Tuning a nanobody against a fungal ankyrin repeat protein

The target is a putative ankyrin repeat protein from Smittium culicis: MALILKIEKFSLSELNKFLLKACSSGRLEIVKEIVKAGAEIDHNKNLPIAKACKSGSFELVSWLHSNGADLIDPKSKCFYYSCSSHNFGLVVLMTSYGYKLTKGHNEYYKNCVSVFTKLDKH

The starting nanobody, numbered sequentially along its chain: QVQLQESGGGLVQAGGSLRLSCAASGRIDSNYAMGWFRKAPGKEREFVAAILLSSDSTYYADSVKGRFAFSRDNAKNTVYLQMNSLKPEDTAVYYCVAQDLRYGSYGGGRSKYYWGQGTQVTVSS

Predicted starting complex, target first:
């Protein structure tokens, strides 16, 4: 990606759309460039980090959180996306930052773990 | 490949304690989350506990919280599960699992998770 050309040609709205796509694909180095170009890391109520959770990239999620995204917003989809990406490390990371699991969260997590253990043969 | 070897299972009376060990081939370091799962006859494999090795942050299933504790020995490349106040419903084969956190869903779940062979825990009434 030619960063100089993209900075000069893209609105904030376009940069934020690129950010969501890059987060969904788990591409940390591309995400770094898009944020450097001016995209809002917490755009659309922290949707970028929620998409990163869906990608399953622990490295990308950690970077986004360290750089201003809110991993533990109780209203976000971060928990549910972390579960659907079968990444129990992300769930532990969320709880380590203070995310509070409710009864509904625990039931959803049990379902995701059950599917994971059926599909993840030795 | 990471290989995991569980030990420390056995027969114990209700109310008793056991400590499970999971020794890993090669260094298990800050790039890993470690977990314990269990399988009882006629039931689905279920999550028990996990730890992030970068921070020692832990998460426990509600059924074991307050009774089970994760720990590790940095020098021995080993994690432990201390199981206290054991109940008959804790009877299961316990499996250690390692998740390589550097791999997301793009690399496939199987290639990012390494499972041990399991150790039997039996809690009698």
């Amino acid at each position: 990606m030619a960063l100089i050309l993209k900075i000069e040609k893209f609105s904030l709205s376009e940069l934020n759309k690129f950010l969501l796509k890059a987060c969904s694909s788990g591409r940390l180095e591309i995400v770094k460039e898009i944020v450097k170009a001016g995209a809002e890391i917490d755009h659309n109520k922290n949707l970028p980090i929620a998409k990163a959770c869906k990608s399953g990239s622990f490295e990308l999620v950690s970077w986004l959180h360290s750089n201003g995204a809110d991993l533990i917003d109780p209203k976000s989809k971060c928990f549910y996306y972390s579960c659907s990406s079968h990444n129990f490390g992300l769930v532990v990371l969320m709880t380590s930052y203070g995310y509070k699991l409710t009864k509904g969260h625990n039931e959803y997590y049990k379902n995701c773990v059950s599917v994971f253990t059926k599909l993840d043969k030795h | 490949q990471v290989q995991l070897q569980e030990s420390g299972g056995g027969l114990v009376q209700a109310g008793g304690s056991l400590r499970l060990s999971c020794a890993a081939s090669g260094r298990i370091d800050s790039n890993y989350a470690m977990g314990w799962f269990r399988k009882a006859p006629g039931k689905e494999r279920e999550f028990v506990a996990a730890i992030l090795l970068s921070s020692d942050s832990t998460y426990y299933a509600d059924s074991v919280k307050g009774r089970f504790a994760f720990s590790r020995d940095n020098a021995k490349n080993t994690v432990y599960l201390q199981m206290n106040s054991l109940k008959p419903e804790d009877t299961a084969v316990y499996y250690c699992v390692a998740q390589d956190l550097r791999y997301g869903s793009y690399g496939g779940g199987r290639s990012k998770y390494y499972w041990g062979q399991g150790t039997q825990v039996t809690v009698s009434s």

Every structure and binding verdict here comes from computation, and none has been measured.

Is Ala50Pro predicted to make a better binder, a worse one or an equivalent one? A worse one. The binder's Ala50, in CDR2, rests against Phe88 on a target helix. Proline keeps that contact and also reaches the target's Val92, but the nanobody shifts on its target. The larger, rigid ring probably fits poorly here, and the starting design remains the baseline.

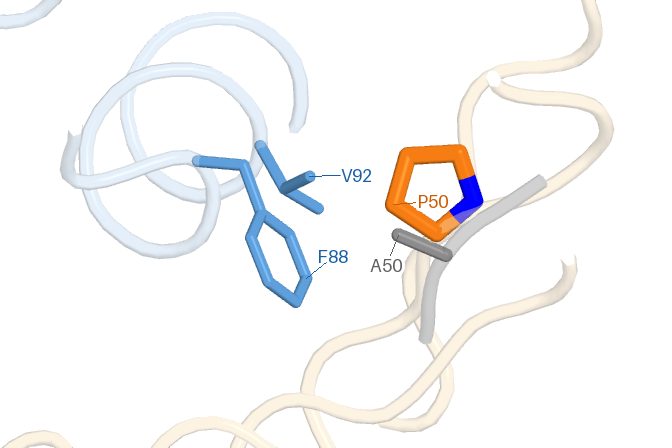
Ala50Pro beside the target's Phe88 and Val92, with the old side chain in gray, the new one in orange and target residues in blue. Here and below, any dashes link polar atoms that lie close in one sampled model; the description keeps to bonds found in a majority of the models.

With Leu52Ile and Tyr59Leu together in CDR2, would predicted binding be stronger or weaker? Neither; it is comparable. Isoleucine keeps leucine's contacts with the target's Phe58, Val92 and Leu93, losing Gly89. At 59, leucine gives up a hydrogen bond to the target's Asn106, still meets its Leu101 and Tyr109, and adds Val92 and Thr95. The new packing may offset the losses, and neither swap is kept.

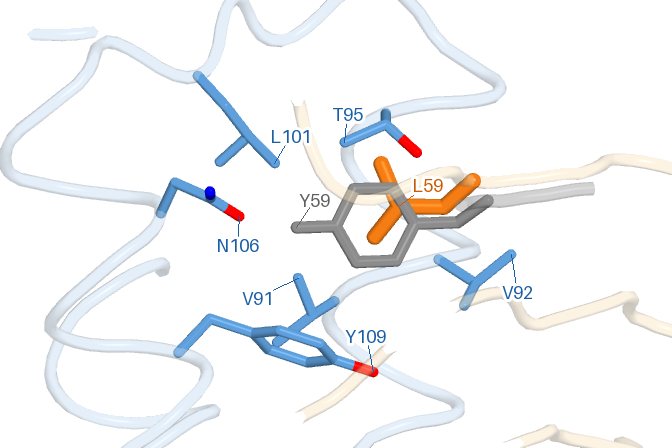
Tyr59Leu with the target's Val92, Thr95, Leu101, Asn106 and Tyr109.

Is the mutant carrying Gly35Glu and Thr58Ile predicted to be the better binder? No, it is predicted to be far worse, with no reliable placement on the target. In the baseline, Gly35 in CDR1 grazes the target's Phe88, and Thr58 in CDR2 grazes Val92 and Thr95. A charged glutamate beside that aromatic ring is a plausible culprit, though the two swaps cannot be separated.

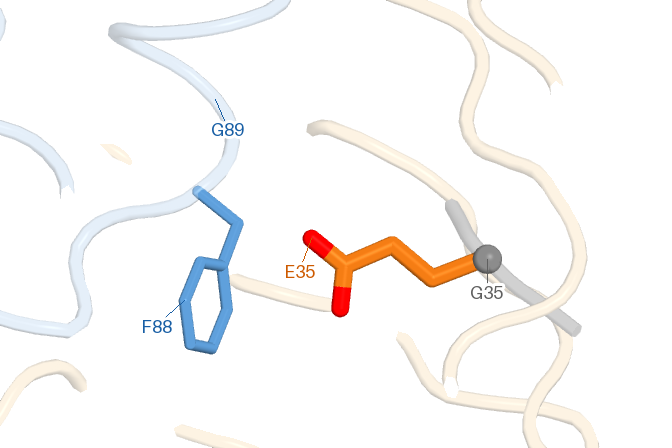
Gly35Glu near the target's Phe88 and Gly89.

Do Ala33Val and Gln99Met reduce the binder's predicted affinity? Yes, it seems to fall sharply, and no trustworthy complex emerges. Ala33 in CDR1 and Gln99 in CDR3 both lie against the target's Phe88, and the glutamine also hydrogen-bonds to the target's Asn87 and the backbone of Gly89. Methionine cannot replace those bonds, and valine may crowd the ring. Either could account for the loss.

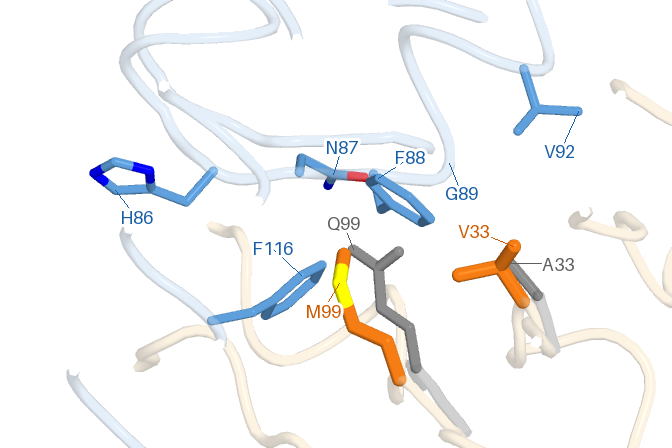
Gln99Met and Ala33Val around the target's Asn87, Phe88 and Gly89.

True or false: with Tyr59Val, the nanobody is expected to bind less well than the baseline. False; it is predicted to bind about as well. Valine trades tyrosine's contacts with the target's Leu101 and Tyr109 for Val92 and Thr95. The target's Asn106 loses its hydrogen bonds to both Tyr59 and the binder's Asp62, which suggests they are dispensable when other packing is available. The baseline keeps its tyrosine.

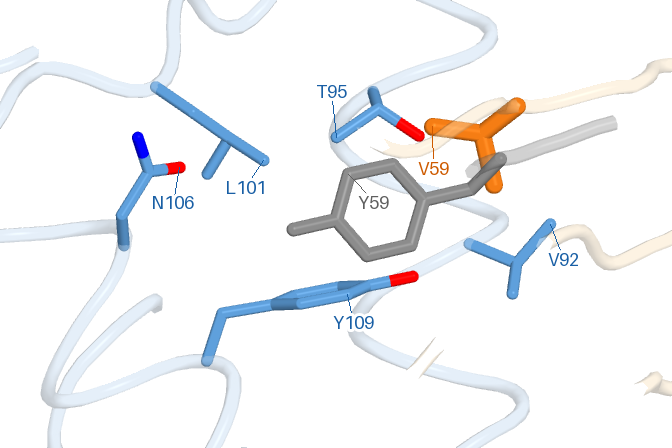
Tyr59Val among the target's Val92, Thr95, Leu101, Asn106 and Tyr109.

How does Tyr113Asn compare in the prediction: better, worse or equivalent? Better, and it becomes the baseline. This CDR3 tyrosine leans on the target's Phe88 and Phe116 and hydrogen-bonds to the backbone of His86, in a target loop. Asparagine only brushes His86 and Phe88, but the binder's Gln99 takes over the bond to His86, dropping its bond to Asn87. Removing the bulky ring may let Gln99 settle more comfortably against the loop.

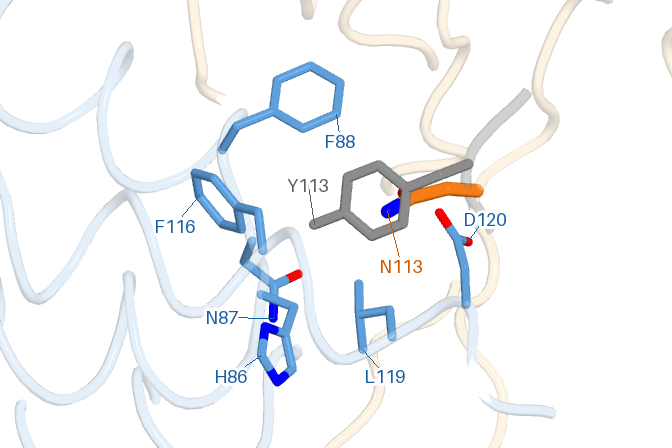
Tyr113Asn near the target's His86, Asn87, Phe88 and Phe116.

Would Leu52Phe give a stronger or weaker binder in the model? A much weaker one, whose position on the target is uncertain. The binder's Leu52 nestles among the target's Phe58, Gly89, Val92 and Leu93, a nonpolar patch formed by helices. Isoleucine, of the same size, was tolerated in the earlier pair, so the trouble is probably phenylalanine's larger, flat ring.

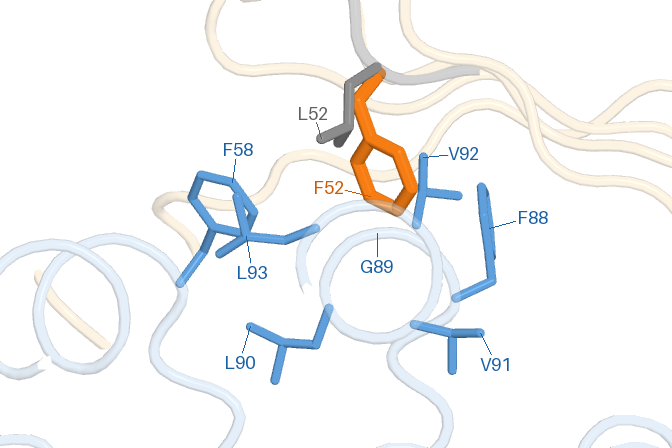
Leu52Phe, laid onto the earlier design's pose, with the target's Phe58, Gly89, Val92 and Leu93.

Does the Ala50Ile mutant come out ahead in the prediction? No, it comes out far behind, with no dependable binding arrangement. The binder's alanine offers just a methyl group to the target's Phe88. Isoleucine suits an aromatic neighbor chemically, but this result and the one for proline both suggest there is little spare room.

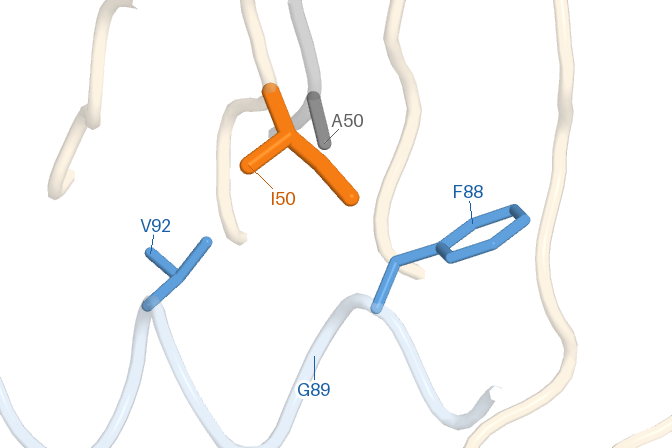
Ala50Ile next to the target's Phe88, Gly89 and Val92.

Does Val97Leu lower the computed affinity? Yes, it appears to. Val97, at the base of CDR3, is another binder residue touching the target's Phe88. Leucine keeps that contact and extends to the target's Phe116, so it touches more while faring worse. The longer side chain may disturb the close fit around Phe88.

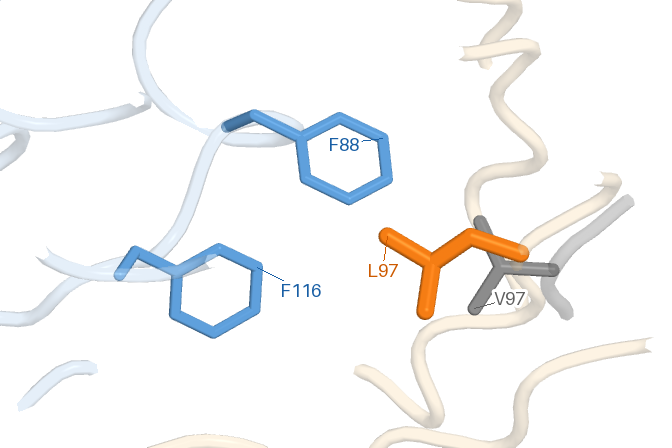
Val97Leu with the target's Phe88 and Phe116.

True or false: Ile51Phe leaves the nanobody a poorer predicted binder than the baseline. True. Neither side chain at this CDR2 position has a lasting contact with the target, and the one change seen is added packing between the binder's Phe37 and the target's Thr117. The contacts don't explain the decline, though the ring might disturb the nanobody's own packing.

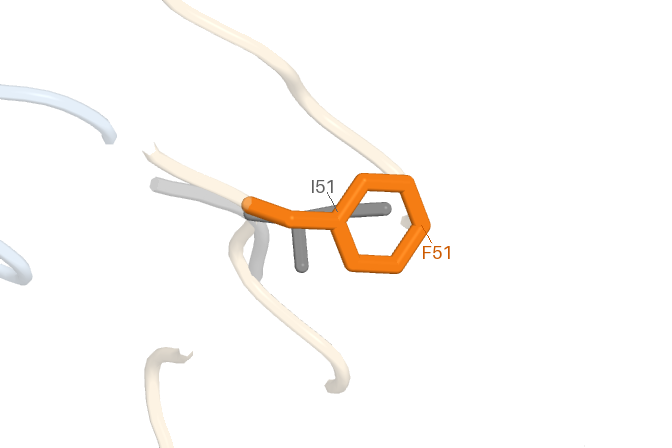
Ile51Phe, with no target residue close enough to be drawn.

Is Leu101Tyr in the binder's CDR3 predicted to be better, worse or equivalent? Far worse, and the model cannot place the mutant with confidence. The original leucine lies against the target's Phe58, on the patch that the binder's Leu52 also uses. Tyrosine brings a wider ring and a polar hydroxyl, and the site may have no room for them.

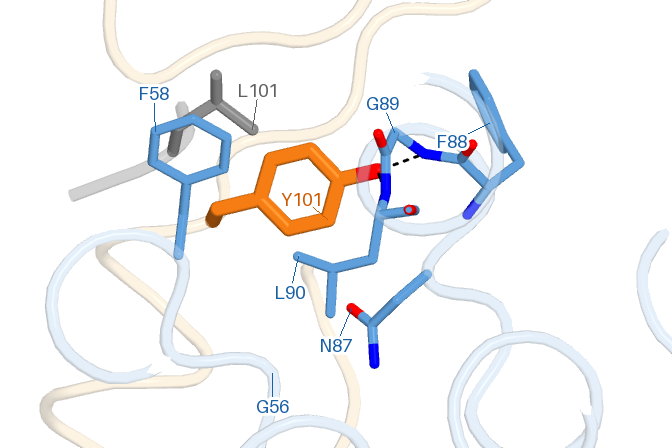
The binder's Leu101Tyr near the target's Gly56, Phe58, Phe88 and Gly89.

If Tyr103Thr and Tyr106His are both made, is the modelled binding stronger or weaker? Stronger, and both join the baseline. These CDR3 tyrosines only skim the target, Tyr103 at Gly56 and Tyr106 at Ser25, and neither replacement holds a steady contact. Smaller side chains may help the loop settle, but the contacts do not show why, and neither swap can take the credit alone.

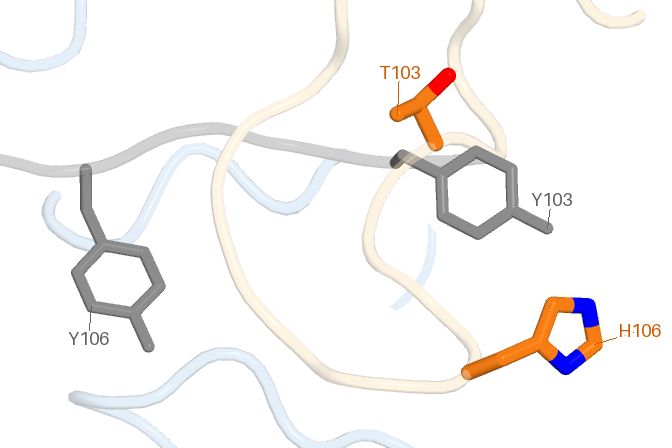
Tyr106His and Tyr103Thr, with the old binder laid onto the new pose and no target residue close enough to be drawn.

Is the mutant with Ala33Arg and Tyr59Thr the better predicted binder? No, it is much worse, and no convincing complex forms in the model. In the current baseline, Ala33 meets the target's Phe88, while Tyr59 meets the target's Val91 and Leu101. Position 59 has already accepted valine, which resembles threonine in shape, so suspicion falls on the long, charged arginine, though it is not tested alone.

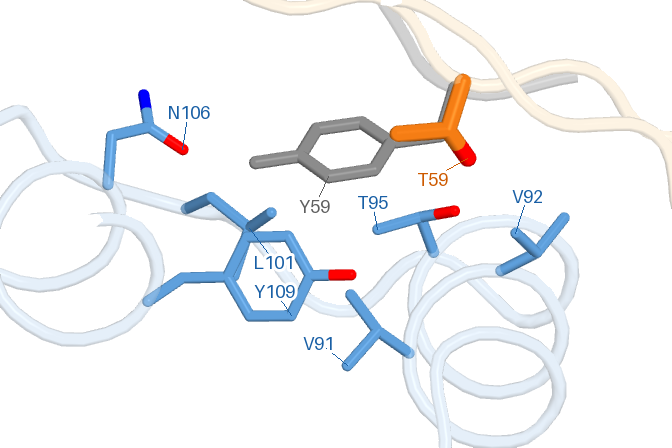
Tyr59Thr, laid onto the earlier design's pose, with the target's Val91, Val92, Leu101 and Tyr109.

Does Met34Ile reduce predicted affinity? No, affinity seems to rise, and the swap is carried forward. Both side chains at this CDR1 position make only glancing contact with the target's Phe88. The visible change is elsewhere, as the binder's Arg102 gains a salt bridge to the target's Glu59. Position 34 usually points into a nanobody's core, so isoleucine may act indirectly by adjusting how the loops sit.

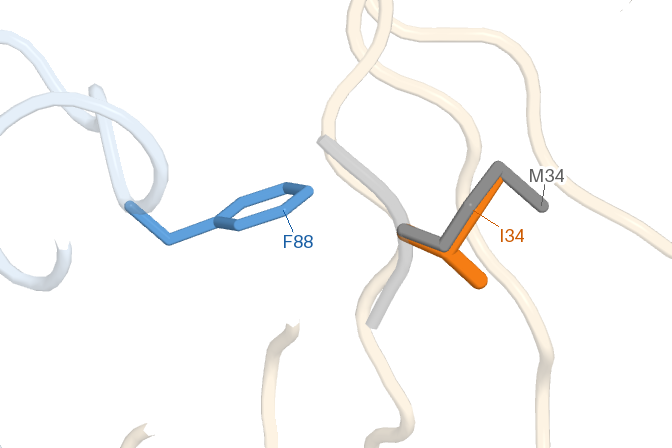
Met34Ile near the target's Phe88.

True or false: with Ala50Ile and Leu101Tyr combined, the nanobody is predicted to fall short of the baseline. True, by a wide margin. Ile50 touches the target's Val92 as well as Phe88, and Tyr101 touches Gly89 as well as Phe58. But the binder shifts, and its Glu44, Tyr59 and Asp62 lose contacts with the target's Ser114, Val92 and Asn106, respectively. Each swap was very costly alone, and their extra bulk probably pushes the surfaces out of alignment.

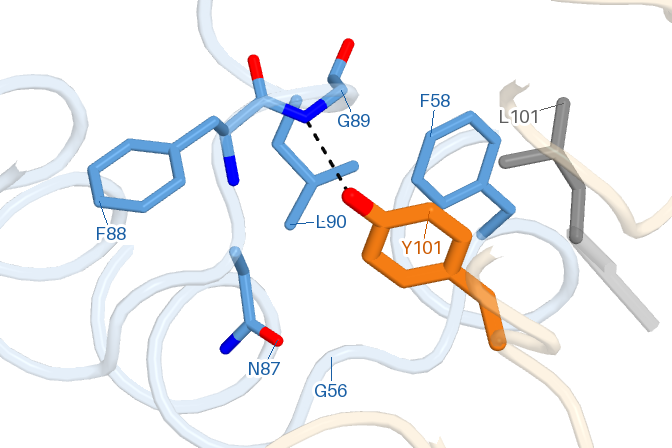
The binder's Leu101Tyr with the target's Phe58, Phe88 and Gly89.

Where does Thr58Leu land in the prediction: better, worse or equivalent? Worse. Like threonine, leucine at this CDR2 position hardly reaches the target's Val92 and Thr95. Elsewhere, the binder's Phe47 gains packing on the target's Phe88 and Val91, and its Asn113 bonds to the His86 backbone. Meanwhile its Tyr59, Asp62 and Arg102 lose contacts with the target's Val91, Asn106 and Glu59, respectively. The rearrangement apparently costs more than it returns.

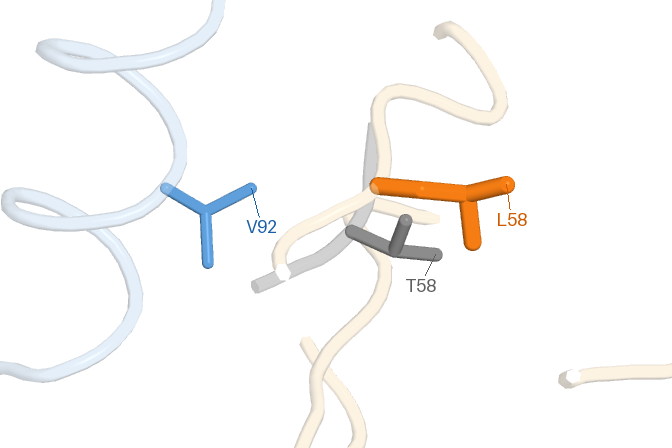
Thr58Leu beside the target's Val92.

Would Ala50Leu with Arg110Thr strengthen or weaken the computed binding? Weaken it greatly, and the nanobody adopts a different pose. Leu50 meets the target's Tyr109 instead of Phe88. Arg110 in CDR3 had rested on the target's Gly56 and hydrogen-bonded to the Ser85 backbone, whereas the short threonine holds nothing steadily. Losing that anchor may hurt, but crowding at position 50 could explain the result by itself.

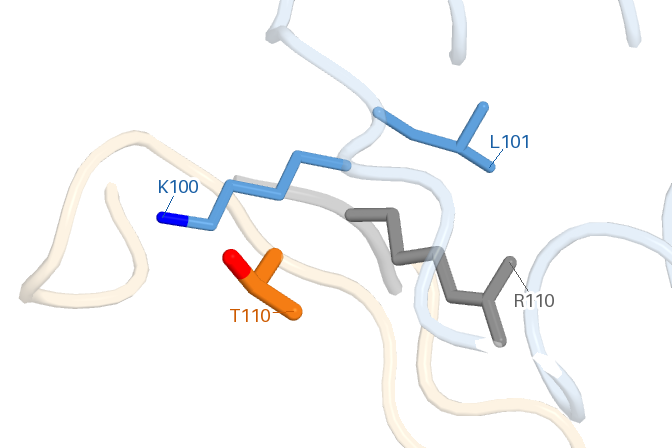
Arg110Thr, with the old binder laid onto the new pose, near the target's Lys100 and Leu101.

Is the mutant with Ile34Asn and Ser57Thr predicted to be the better binder? No, far worse. Asn34 still just grazes the target's Phe88, and Thr57 in CDR2 packs more fully than serine against Val92 and Ser96. But the binder's Arg102 loses its packing and salt bridge with the target's Glu59, and its Gly109 loses a backbone hydrogen bond to the target's Ser25. A polar residue at a normally buried position may unsettle CDR3, although the threonine cannot be ruled out.

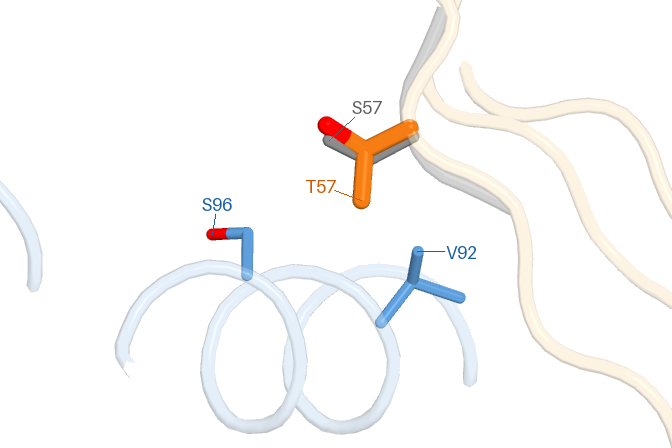
Ser57Thr with the target's Val92 and Ser96.

The best design overall carries Met34Ile, Tyr103Thr, Tyr106His and Tyr113Asn. It has a confidently modelled interface and is predicted to bind far better than the start: QVQLQESGGGLVQAGGSLRLSCAASGRIDSNYAIGWFRKAPGKEREFVAAILLSSDSTYYADSVKGRFAFSRDNAKNTVYLQMNSLKPEDTAVYYCVAQDLRTGSHGGGRSKNYWGQGTQVTVSS

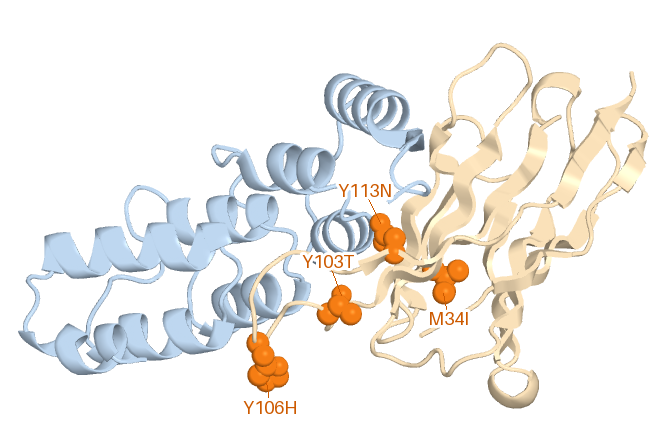
The whole final complex, with the target in pale blue, the binder in pale orange and side chains that differ from the start as orange spheres.

The predictions favor a close fit around the target's Phe88, made by the binder's Ala33, Phe37, Ala50, Val97 and Gln99. Keep positions 50 and 97 small and nonpolar, and probably keep Ala33 and Gly35 too, though those were changed only in pairs. The patch around the target's Phe58 suits leucine at binder positions 52 and 101, where aromatic rings fare badly. Position 59 is more forgiving, accepting tyrosine, valine and, in a pair, leucine.

Polar contacts from CDR3 complete the modelled grip. Gln99 and Arg110 hydrogen-bond to the target's backbone, Gly109 and Ser111 pair with its Ser25 and Gly56, and Arg102 and Ser105 engage its Glu59. The predictions favor keeping these, with smaller polar residues replacing the tyrosines at 113 and, jointly, 103 and 106. Behind the interface, they favor isoleucine at 34 and 51 and threonine at 58. Above all, avoid adding bulk where the fit is already close, since a side chain that touches more of this target often makes a weaker predicted binder.